User: How does this 79-residue minibinder sit on its target, the nucleotidyl transferase AbiEii toxin of a type IV toxin-antitoxin system from Betaproteobacteria?

Target: MKTSNLVNAYVLPNLFYELMFLEERIDLDRQDWSDQKCVDKIIQEAVLPRFSAFTVETKTVVRNTLRYLLATQGESSEMWDIVWQASSAPIPTPHGVRSFVQRSYELLFGEEPLPLAEELQSYNVNHEMQLANRLN

Starting design: SEEDKEFIKKVDGFIIRLLMDVDQFPMPEEDRKEILDSVEYFKKHFIVPEPSDEDFRQFARMEKHLKKIALRAVEAAKQ

Predicted complex (target, then binder):
């Protein structure tokens, strides 16, 4: 299966996987989740290291998926519920799930313009959960 | 209620998480069976129109336990 242009939403629960275990390490009730510095610290400590450990193939699919979803899905999209609930993260997102995902993208890849329609049309969008599970 | 709907979404999401983990990570057969049995229990007892306060508490206890099983499998896969 060629993955160089794959978009698969279930790679995002895999990207965010370490968040599921945060309550073992920090007191979630003492955090100000509306504060960007708090959010940035969690992304830097739990999301960036997870991304860094992925293979080049998996990093490519994660980047494709972030770019595609952020470009095509508004704040109210059901896709954010799917991604977030399957991440099982115990943290509130008072600015919305999309905002958390956008900030993760920015810390991973910098503040790049989102893709134009031609790039979006080049992606192979396939949300089969098993495809995400084969990526590491 | 909105609280009940959010609970059901949370349970559905955790079911997805568990099924992904069981498919992705090797684990002892007893752990795999416990996860799969728990998924069936969640569908039967927590995906209901009006979950009780005890259901919320029971799910929270089971979720915490199953997260530890999942973490063991993930850490073993890194070894």
């Amino acid at each position: 299966m060629k993955t160089s242009n794959l978009v698969n939403a279930y790679v995002l629960p895999n990207l965010f996987y370490e968040l599921m275990f945060l309550e073992e390490r920090i007191d979630l009730d003492r955090q100000d989740w509306s504060d960007q510095k708090c959010v940035d610290k969690i992304i830097q400590e739990a999301v960036l290291p997870r991304f860094s450990a992925f293979t080049v193939e998996t990093k490519t699919v994660v980047r494709n998926t972030l770019r595609y979803l952020l470009a095509t899905q508004g704040e109210s999209s059901e896709m954010w519920d799917i991604v977030w609930q399957a991440s099982s993260a115990p943290i509130p997102t008072p600015h919305g799930v999309r905002s958390f995902v956008q900030r993760s993208y920015e810390l991973l890849f910098g503040e790049e313009p989102l893709p134009l329609a031609e790039e979006l049309q080049s992606y192979n969008v396939n949300h089969e959960m098993q495809l995400a599970n084969r990526l590491n | 209620s909105e609280e009940d709907k959010e609970f059901i979404k949370k349970v559905d999401g955790f079911i997805i998480r568990l099924l992904m983990d069981v498919d992705q990570f090797p684990m002892p057969e007893e752990d795999r069976k416990e996860i799969l049995d728990s998924v069936e229990y969640f569908k039967k007892h927590f995906i209901v129109p009006e979950p009780s306060d005890e259901d919320f508490r029971q799910f929270a206890r089971m979720e915490k336990h199953l997260k530890k099983i999942a973490l063991r499998a993930v850490e073993a896969a890194k070894q």

Reply: All structures and effects described here are computed, not measured. On the binder's first helix, Lys9 forms a salt bridge with target Asp81, and Ile16 rests against target Tyr10 and Ala86. Binder Arg17 hydrogen-bonds to the backbone of target Pro13, binder Asp21 to target Tyr17, and binder Asp23 and the Met20 backbone to target Asn133. From the third helix, Lys67, Leu71 and Val74 meet target Met20, Phe21 and Tyr17, respectively.

User: By your best estimate, does Met20Pro with Gln24Leu strengthen, weaken or preserve binding?

Reply: It weakens it greatly, by this estimate. Binder Met20 originally lies against target Tyr10, Met129 and Asn133, and the mutant cannot be placed reliably. Proline probably disrupts the first helix, though the two substitutions are not separated here.

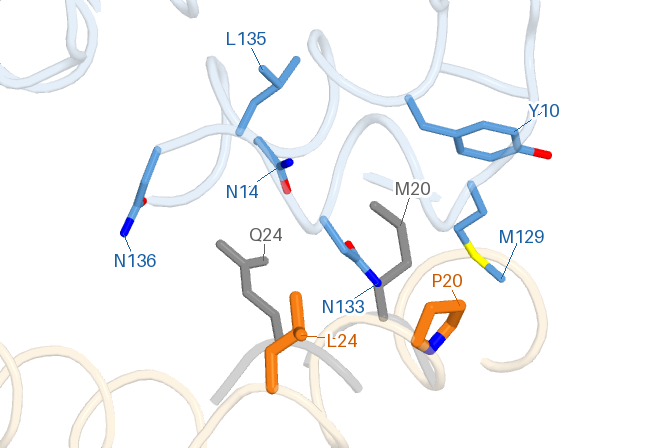
Met20Pro and Gln24Leu laid onto the earlier pose near target Tyr10, Asn14, Met129 and Asn133, with old side chains gray, new ones orange and target residues blue. Throughout, dashed lines are the polar contacts of just the one model drawn; the text goes by what most predictions agree on, which may be fewer bonds.

User: Is Lys9Trp a favourable change for binding?

Reply: No, it is predicted to be strongly unfavourable. Lysine pairs with target Asp81 and touches target Gln85, whereas the mutant has no dependable pose. A bulky, neutral ring cannot replace that charge pairing, which may explain the loss.

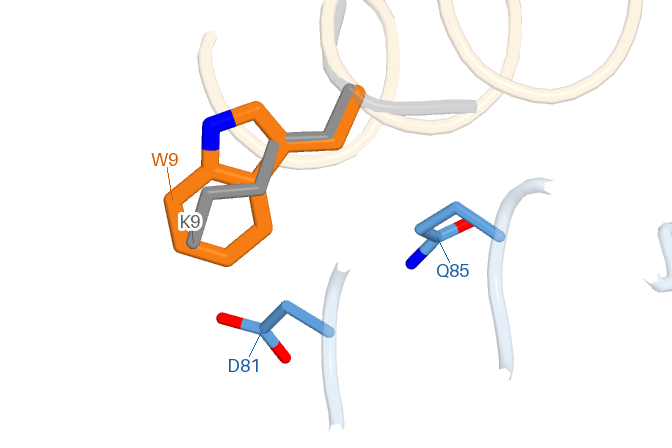
Lys9Trp laid onto the earlier pose beside target Asp81 and Gln85.

User: How would Arg17Lys change the interaction?

Reply: It would be expected to weaken it sharply. Arginine bonds to the target's Pro13 backbone and lies along target Tyr17 and Met20; with lysine, the binder's placement becomes uncertain. Positive charge alone is apparently insufficient here.

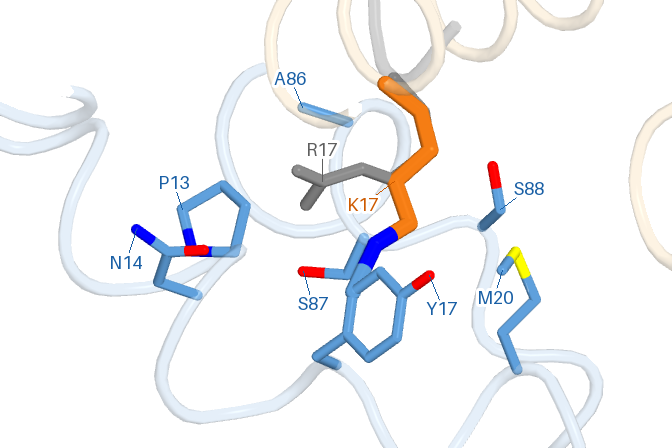
Arg17Lys among target Pro13, Tyr17 and Met20.

User: What do Lys10Ala and Gln24Leu do to affinity?

Reply: They lower predicted affinity. Binder position 10 only grazes target Gln85 either way. Gln24 lightly touches target Asn14, Asn133 and Asn136, while leucine settles against Asn136. This polar patch may prefer a side chain that can hydrogen-bond, but either substitution could be responsible.

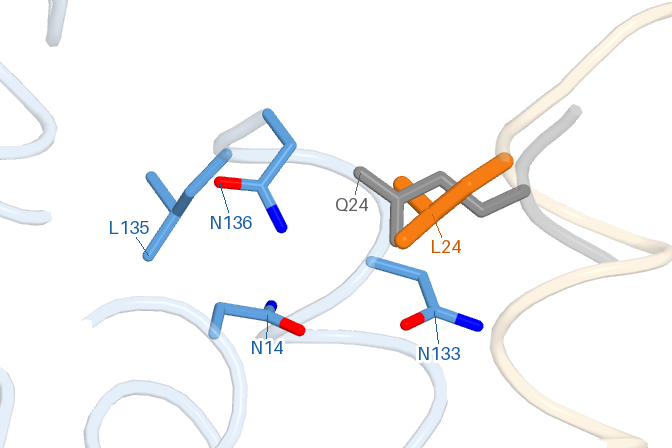
Gln24Leu near target Asn14, Asn133 and Asn136.

User: Would you estimate that Phe25Trp strengthens, weakens or preserves binding?

Reply: It roughly preserves predicted binding, and is not kept. Both rings at this loop position skim target Tyr17, and tryptophan also brushes target Arg50. A salt bridge appears between binder Lys78 and target Glu18, without an overall gain.

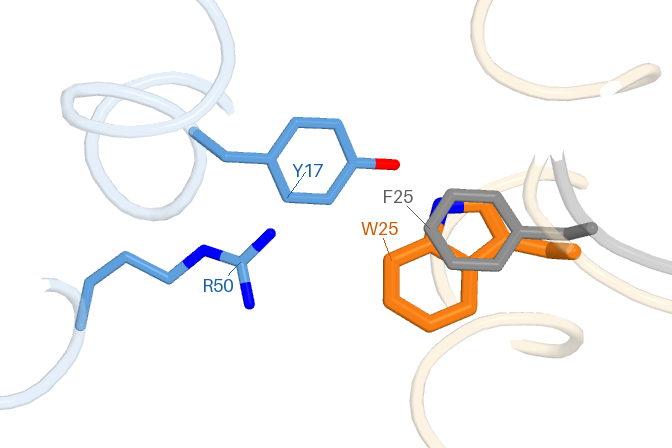
Phe25Trp beside target Tyr17 and Arg50.

User: Is Ile16Pro with Leu71Phe favourable?

Reply: No, the prediction is highly unfavourable. Ile16 originally contacts target Tyr10 and Ala86, and Leu71 target Phe21; the mutant finds no convincing arrangement. Proline within a helix is the likelier culprit, although phenylalanine may contribute.

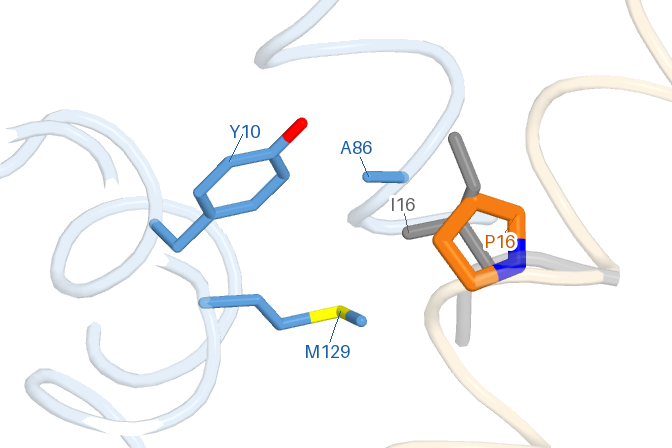
Ile16Pro laid onto the earlier pose near target Tyr10, Ala86 and Met129.

User: How would Lys67Phe and Leu71Lys affect the interaction?

Reply: They would weaken the modelled interaction. Phe67 retains contact with target Met20 and adds Ser88, while Lys71 retains target Phe21 and gains a salt bridge to Glu24. However, binder Asp21 loses its hold on target Tyr17, and binder Met20 its backbone bond to target Asn133. These first-helix losses may outweigh the local gains.

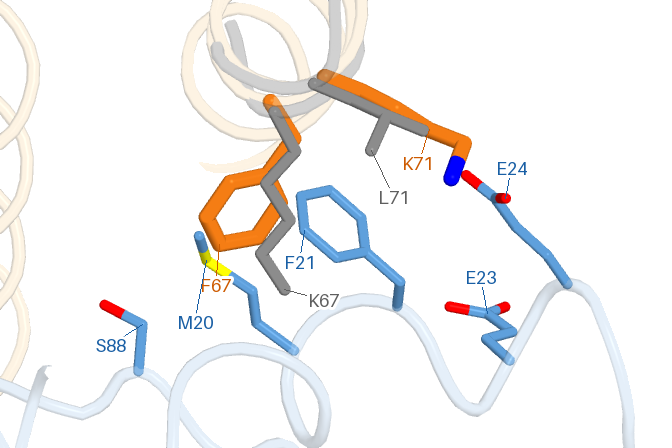
Lys67Phe and Leu71Lys with target Met20, Phe21, Glu24 and Ser88.

User: What does Arg17Gln with Gln79Asn do to affinity?

Reply: Predicted affinity falls steeply, and no reliable pose emerges. Binder Gln79 has no steady target contact to lose, so suspicion falls on removing arginine from its place against target Pro13, Tyr17 and Met20.

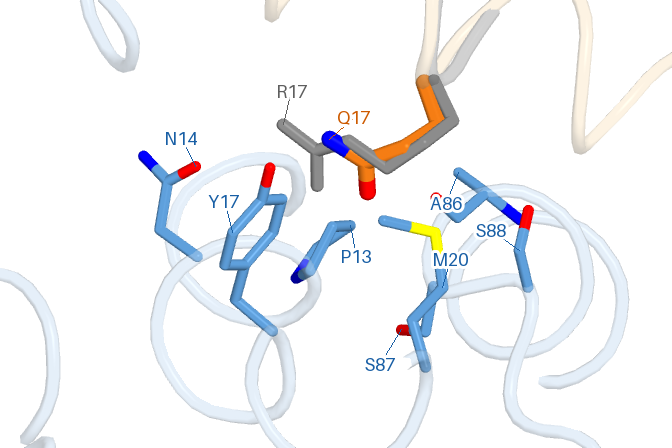
Arg17Gln near target Pro13, Tyr17 and Met20.

User: What is your estimate for Ile16Gln with Ala70Ser: stronger, weaker or unchanged binding?

Reply: Weaker, by this estimate. Gln16 keeps isoleucine's contact with target Tyr10 but loses Ala86, while binder position 70 still just grazes target Tyr17. Binder Met20 loses its backbone bond to target Asn133, although binder Lys78 gains a bridge to target Glu18. Position 16 plausibly prefers a hydrophobic side chain.

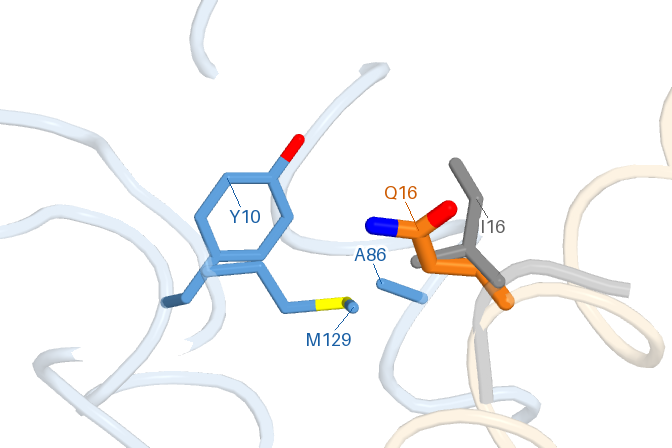
Ile16Gln with target Tyr10, Ala86 and Met129.

User: Does Phe14Ser favour binding?

Reply: Yes, it is predicted to, and this becomes the best design so far. Phenylalanine brushes target Met20, Gln85 and Ser88; serine brushes only the latter two. Binder Arg17 switches its hydrogen bond from target Pro13 to Ser88, and binder Glu6 gains one to target Gln85, though binder Met20 loses its bond to target Asn133. The smaller residue may let its neighbours settle differently.

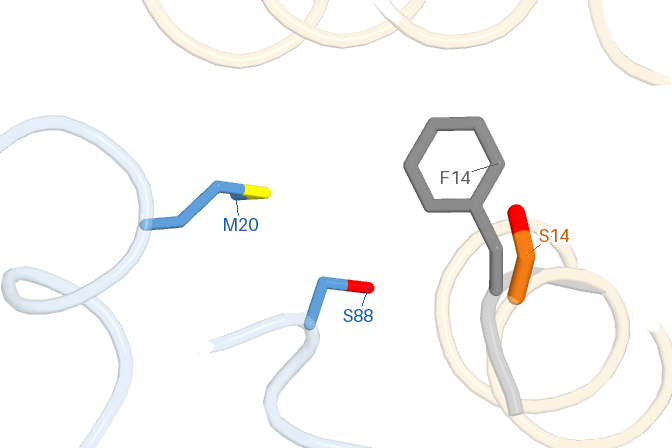
Phe14Ser beside target Met20 and Ser88.

User: With Ser14 carried forward, how would Arg17Met change the interaction?

Reply: It is predicted to weaken it severely. Arginine lies against target Tyr17 and Met20 and hydrogen-bonds to target Ser88, while the mutant has no trustworthy placement. Losing that polar contact may matter in these surroundings.

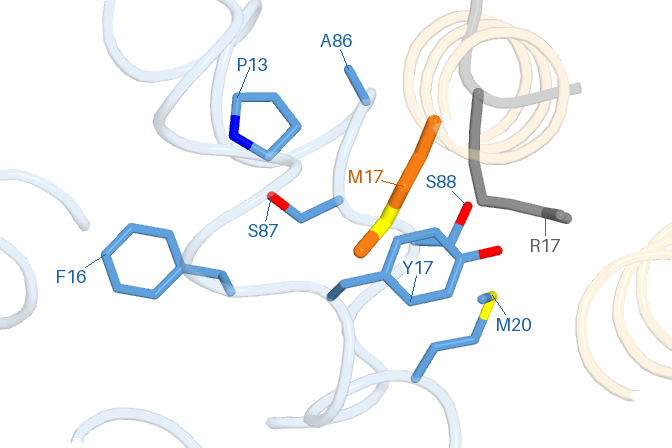
Arg17Met laid onto the earlier pose near target Tyr17, Met20 and Ser88.

User: What happens to affinity with Lys9Thr and Val74Ile?

Reply: Computed affinity drops a long way, leaving the pose uncertain. Threonine cannot reproduce lysine's salt bridge to target Asp81, and isoleucine adds bulk where valine meets target Tyr17. The first explanation agrees with Lys9Trp, but neither is isolated.

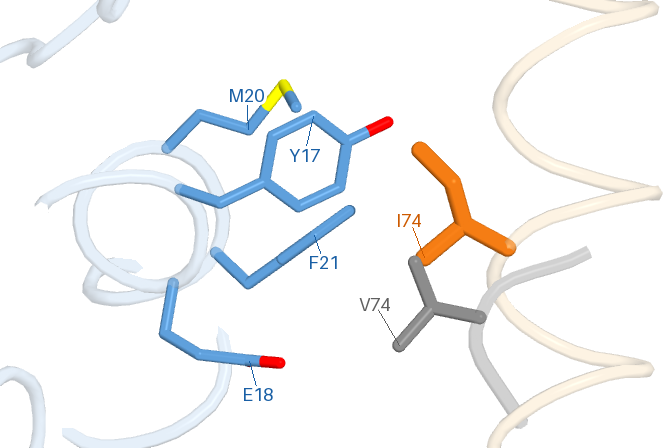
Val74Ile near target Tyr17, Glu18 and Phe21.

User: Do you expect Arg17Met with Asp21Leu to strengthen, weaken or preserve binding?

Reply: Predicted binding strengthens greatly, and both join Ser14 in the best design so far. Met17 gives up arginine's bond to target Ser88 and nestles among target Pro13, Tyr17, Met20, Ala86 and Ser87. Leu21 loses aspartate's hydrogen bond to target Tyr17 but stays against that residue. Binder Ile16 and Leu19 also take over from binder Met20 in contacting target Met129.

Since Arg17Met alone fares badly, its effect depends on position 21. The two sit about one helical turn apart, so removing arginine may leave aspartate without a charge partner, whereas replacing both creates a continuous hydrophobic face.

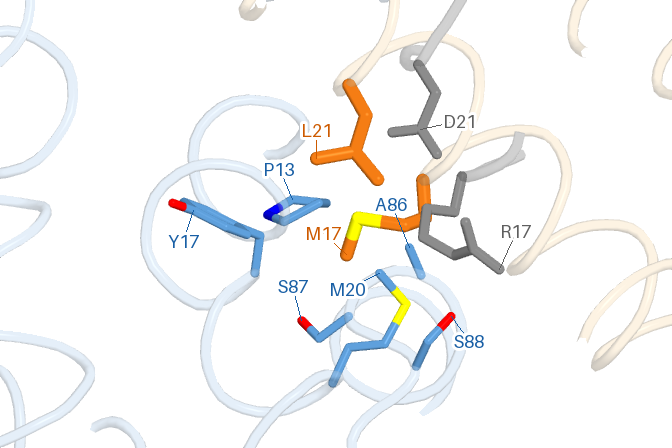
Arg17Met and Asp21Leu with target Pro13, Tyr17, Met20 and Ser87.

User: Is adding Lys10Glu and Leu19Tyr favourable?

Reply: It is about neutral in the prediction, so neither is kept. Binder position 10 still only skims target Gln85, and tyrosine rests on target Met129 as leucine does, suggesting some tolerance at both sites.

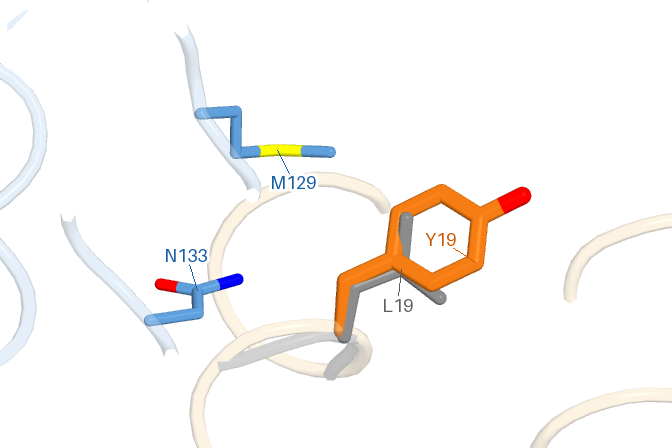
Leu19Tyr beside target Met129 and Asn133.

User: How would Val74Trp alter the interaction?

Reply: It would weaken it greatly, according to the prediction. Valine contacts target Tyr17; tryptophan also reaches target Phe21 and hydrogen-bonds to Glu18. Other contacts form too, but binder Lys78 loses the salt bridge it now makes with target Glu18. The large ring may displace that partner, so extra contacts need not mean a better fit.

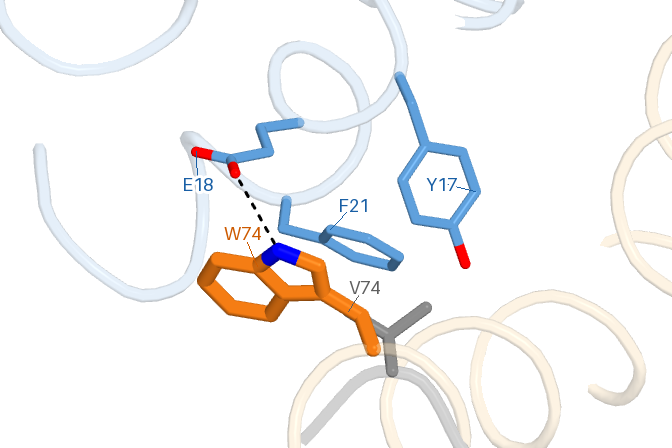
Val74Trp with target Tyr17, Glu18 and Phe21.

User: What do Leu19Glu and Phe25Leu do to affinity?

Reply: They reduce expected affinity. Binder position 19 still meets target Met129, but Leu25 only grazes target Tyr17, where phenylalanine now rests. Binder Met17 also loses target Tyr17 and Ser87. Either a charge beside methionine or the missing aromatic ring could be the cost.

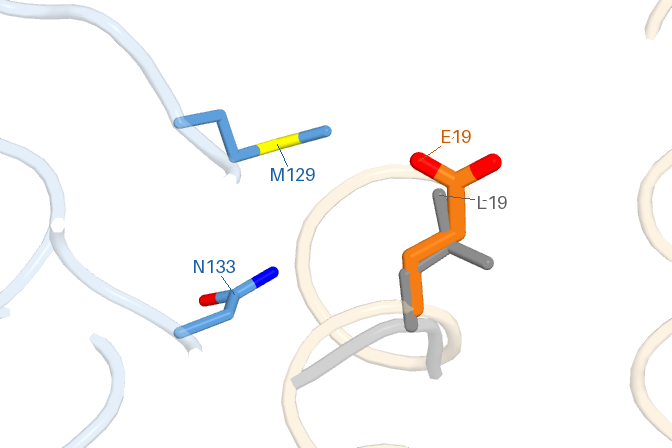
Leu19Glu near target Met129 and Asn133.

User: By your estimate, do Gly13Gln and Asp23His strengthen, weaken or preserve binding?

Reply: They weaken predicted binding drastically, with no clear docking position. Gly13 sits close to target Gln85, Ala86 and Ser88, so glutamine may not fit. Histidine could also disturb aspartate's contact with target Asn133.

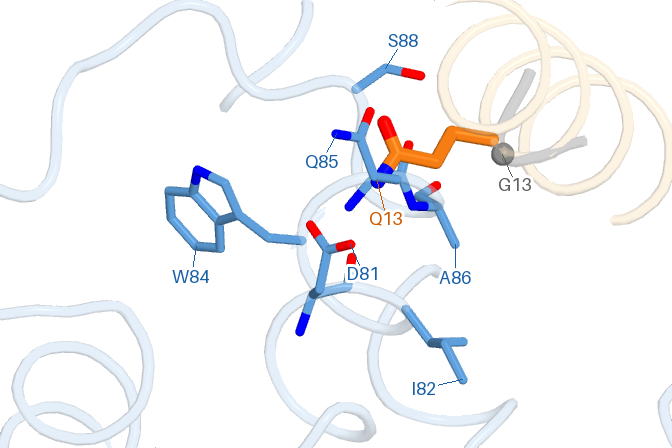
Gly13Gln laid onto the earlier pose near target Gln85, Ala86 and Ser88.

User: Is Ile8Val with Ser14Phe a favourable change?

Reply: Yes, it is computed to be favourable, and both are kept. Neither residue at binder position 8 steadily contacts the target. Where serine brushes target Gln85 and Ser88, the restored phenylalanine lies against target Met20; meanwhile binder Leu19 loses target Met129. Phenylalanine may suit the face better now that Met17 and Leu21 are present, though Val8 could contribute.

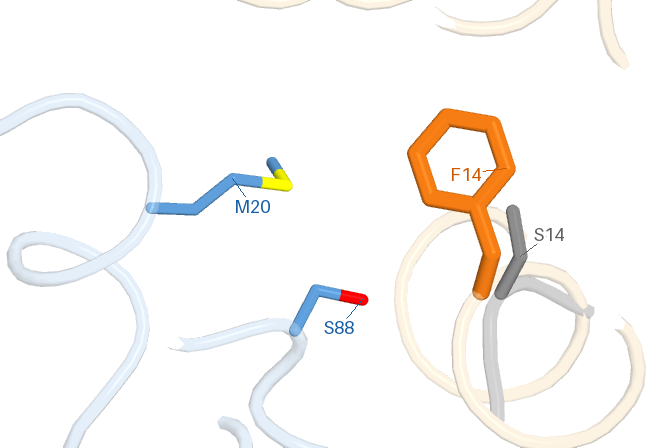
Ser14Phe beside target Met20 and Ser88.

User: Which design is best overall?

Reply: This last mutant, which carries Ile8Val, Arg17Met and Asp21Leu relative to the start. It has a confidently modelled interface and far better predicted binding than the starting design.

Final design: SEEDKEFVKKVDGFIIMLLMLVDQFPMPEEDRKEILDSVEYFKKHFIVPEPSDEDFRQFARMEKHLKKIALRAVEAAKQ

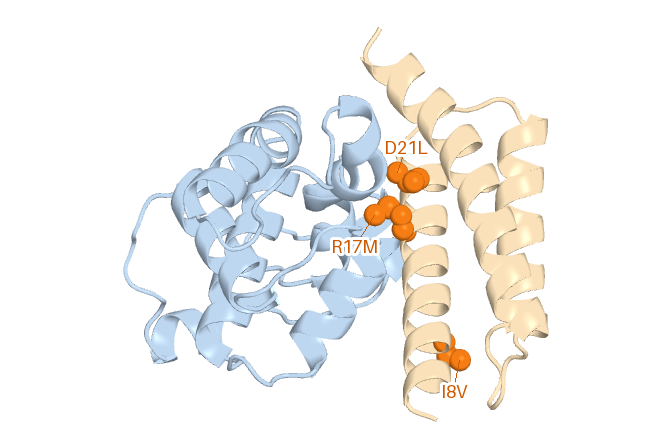
The whole final complex, with the target pale blue, the binder pale orange and side chains that differ from the start as orange spheres.

User: What does this target want from a binder?

Reply: The predictions favour a hydrophobic first-helix face: Ile16 against target Tyr10, Ala86 and Met129, and Met17 together with Leu21 around target Tyr17. In that setting, Phe14 meets target Met20, while binder Met20 and Phe25 also cover target Tyr17. The third helix supplies moderately sized aliphatic residues, Val74 for target Tyr17 and Leu71 for target Phe21.

Around this centre, they favour polar partners: positive Lys9 and Lys78 for target Asp81 and Glu18, and Gln24 hydrogen-bonding to target Asn14 and Arg50. They argue against tryptophan at binder positions 9 or 74 and against replacing Arg17 while Asp21 remains. Less directly, paired substitutions suggest avoiding proline in the first helix, a polar residue at 16 and bulk at 13.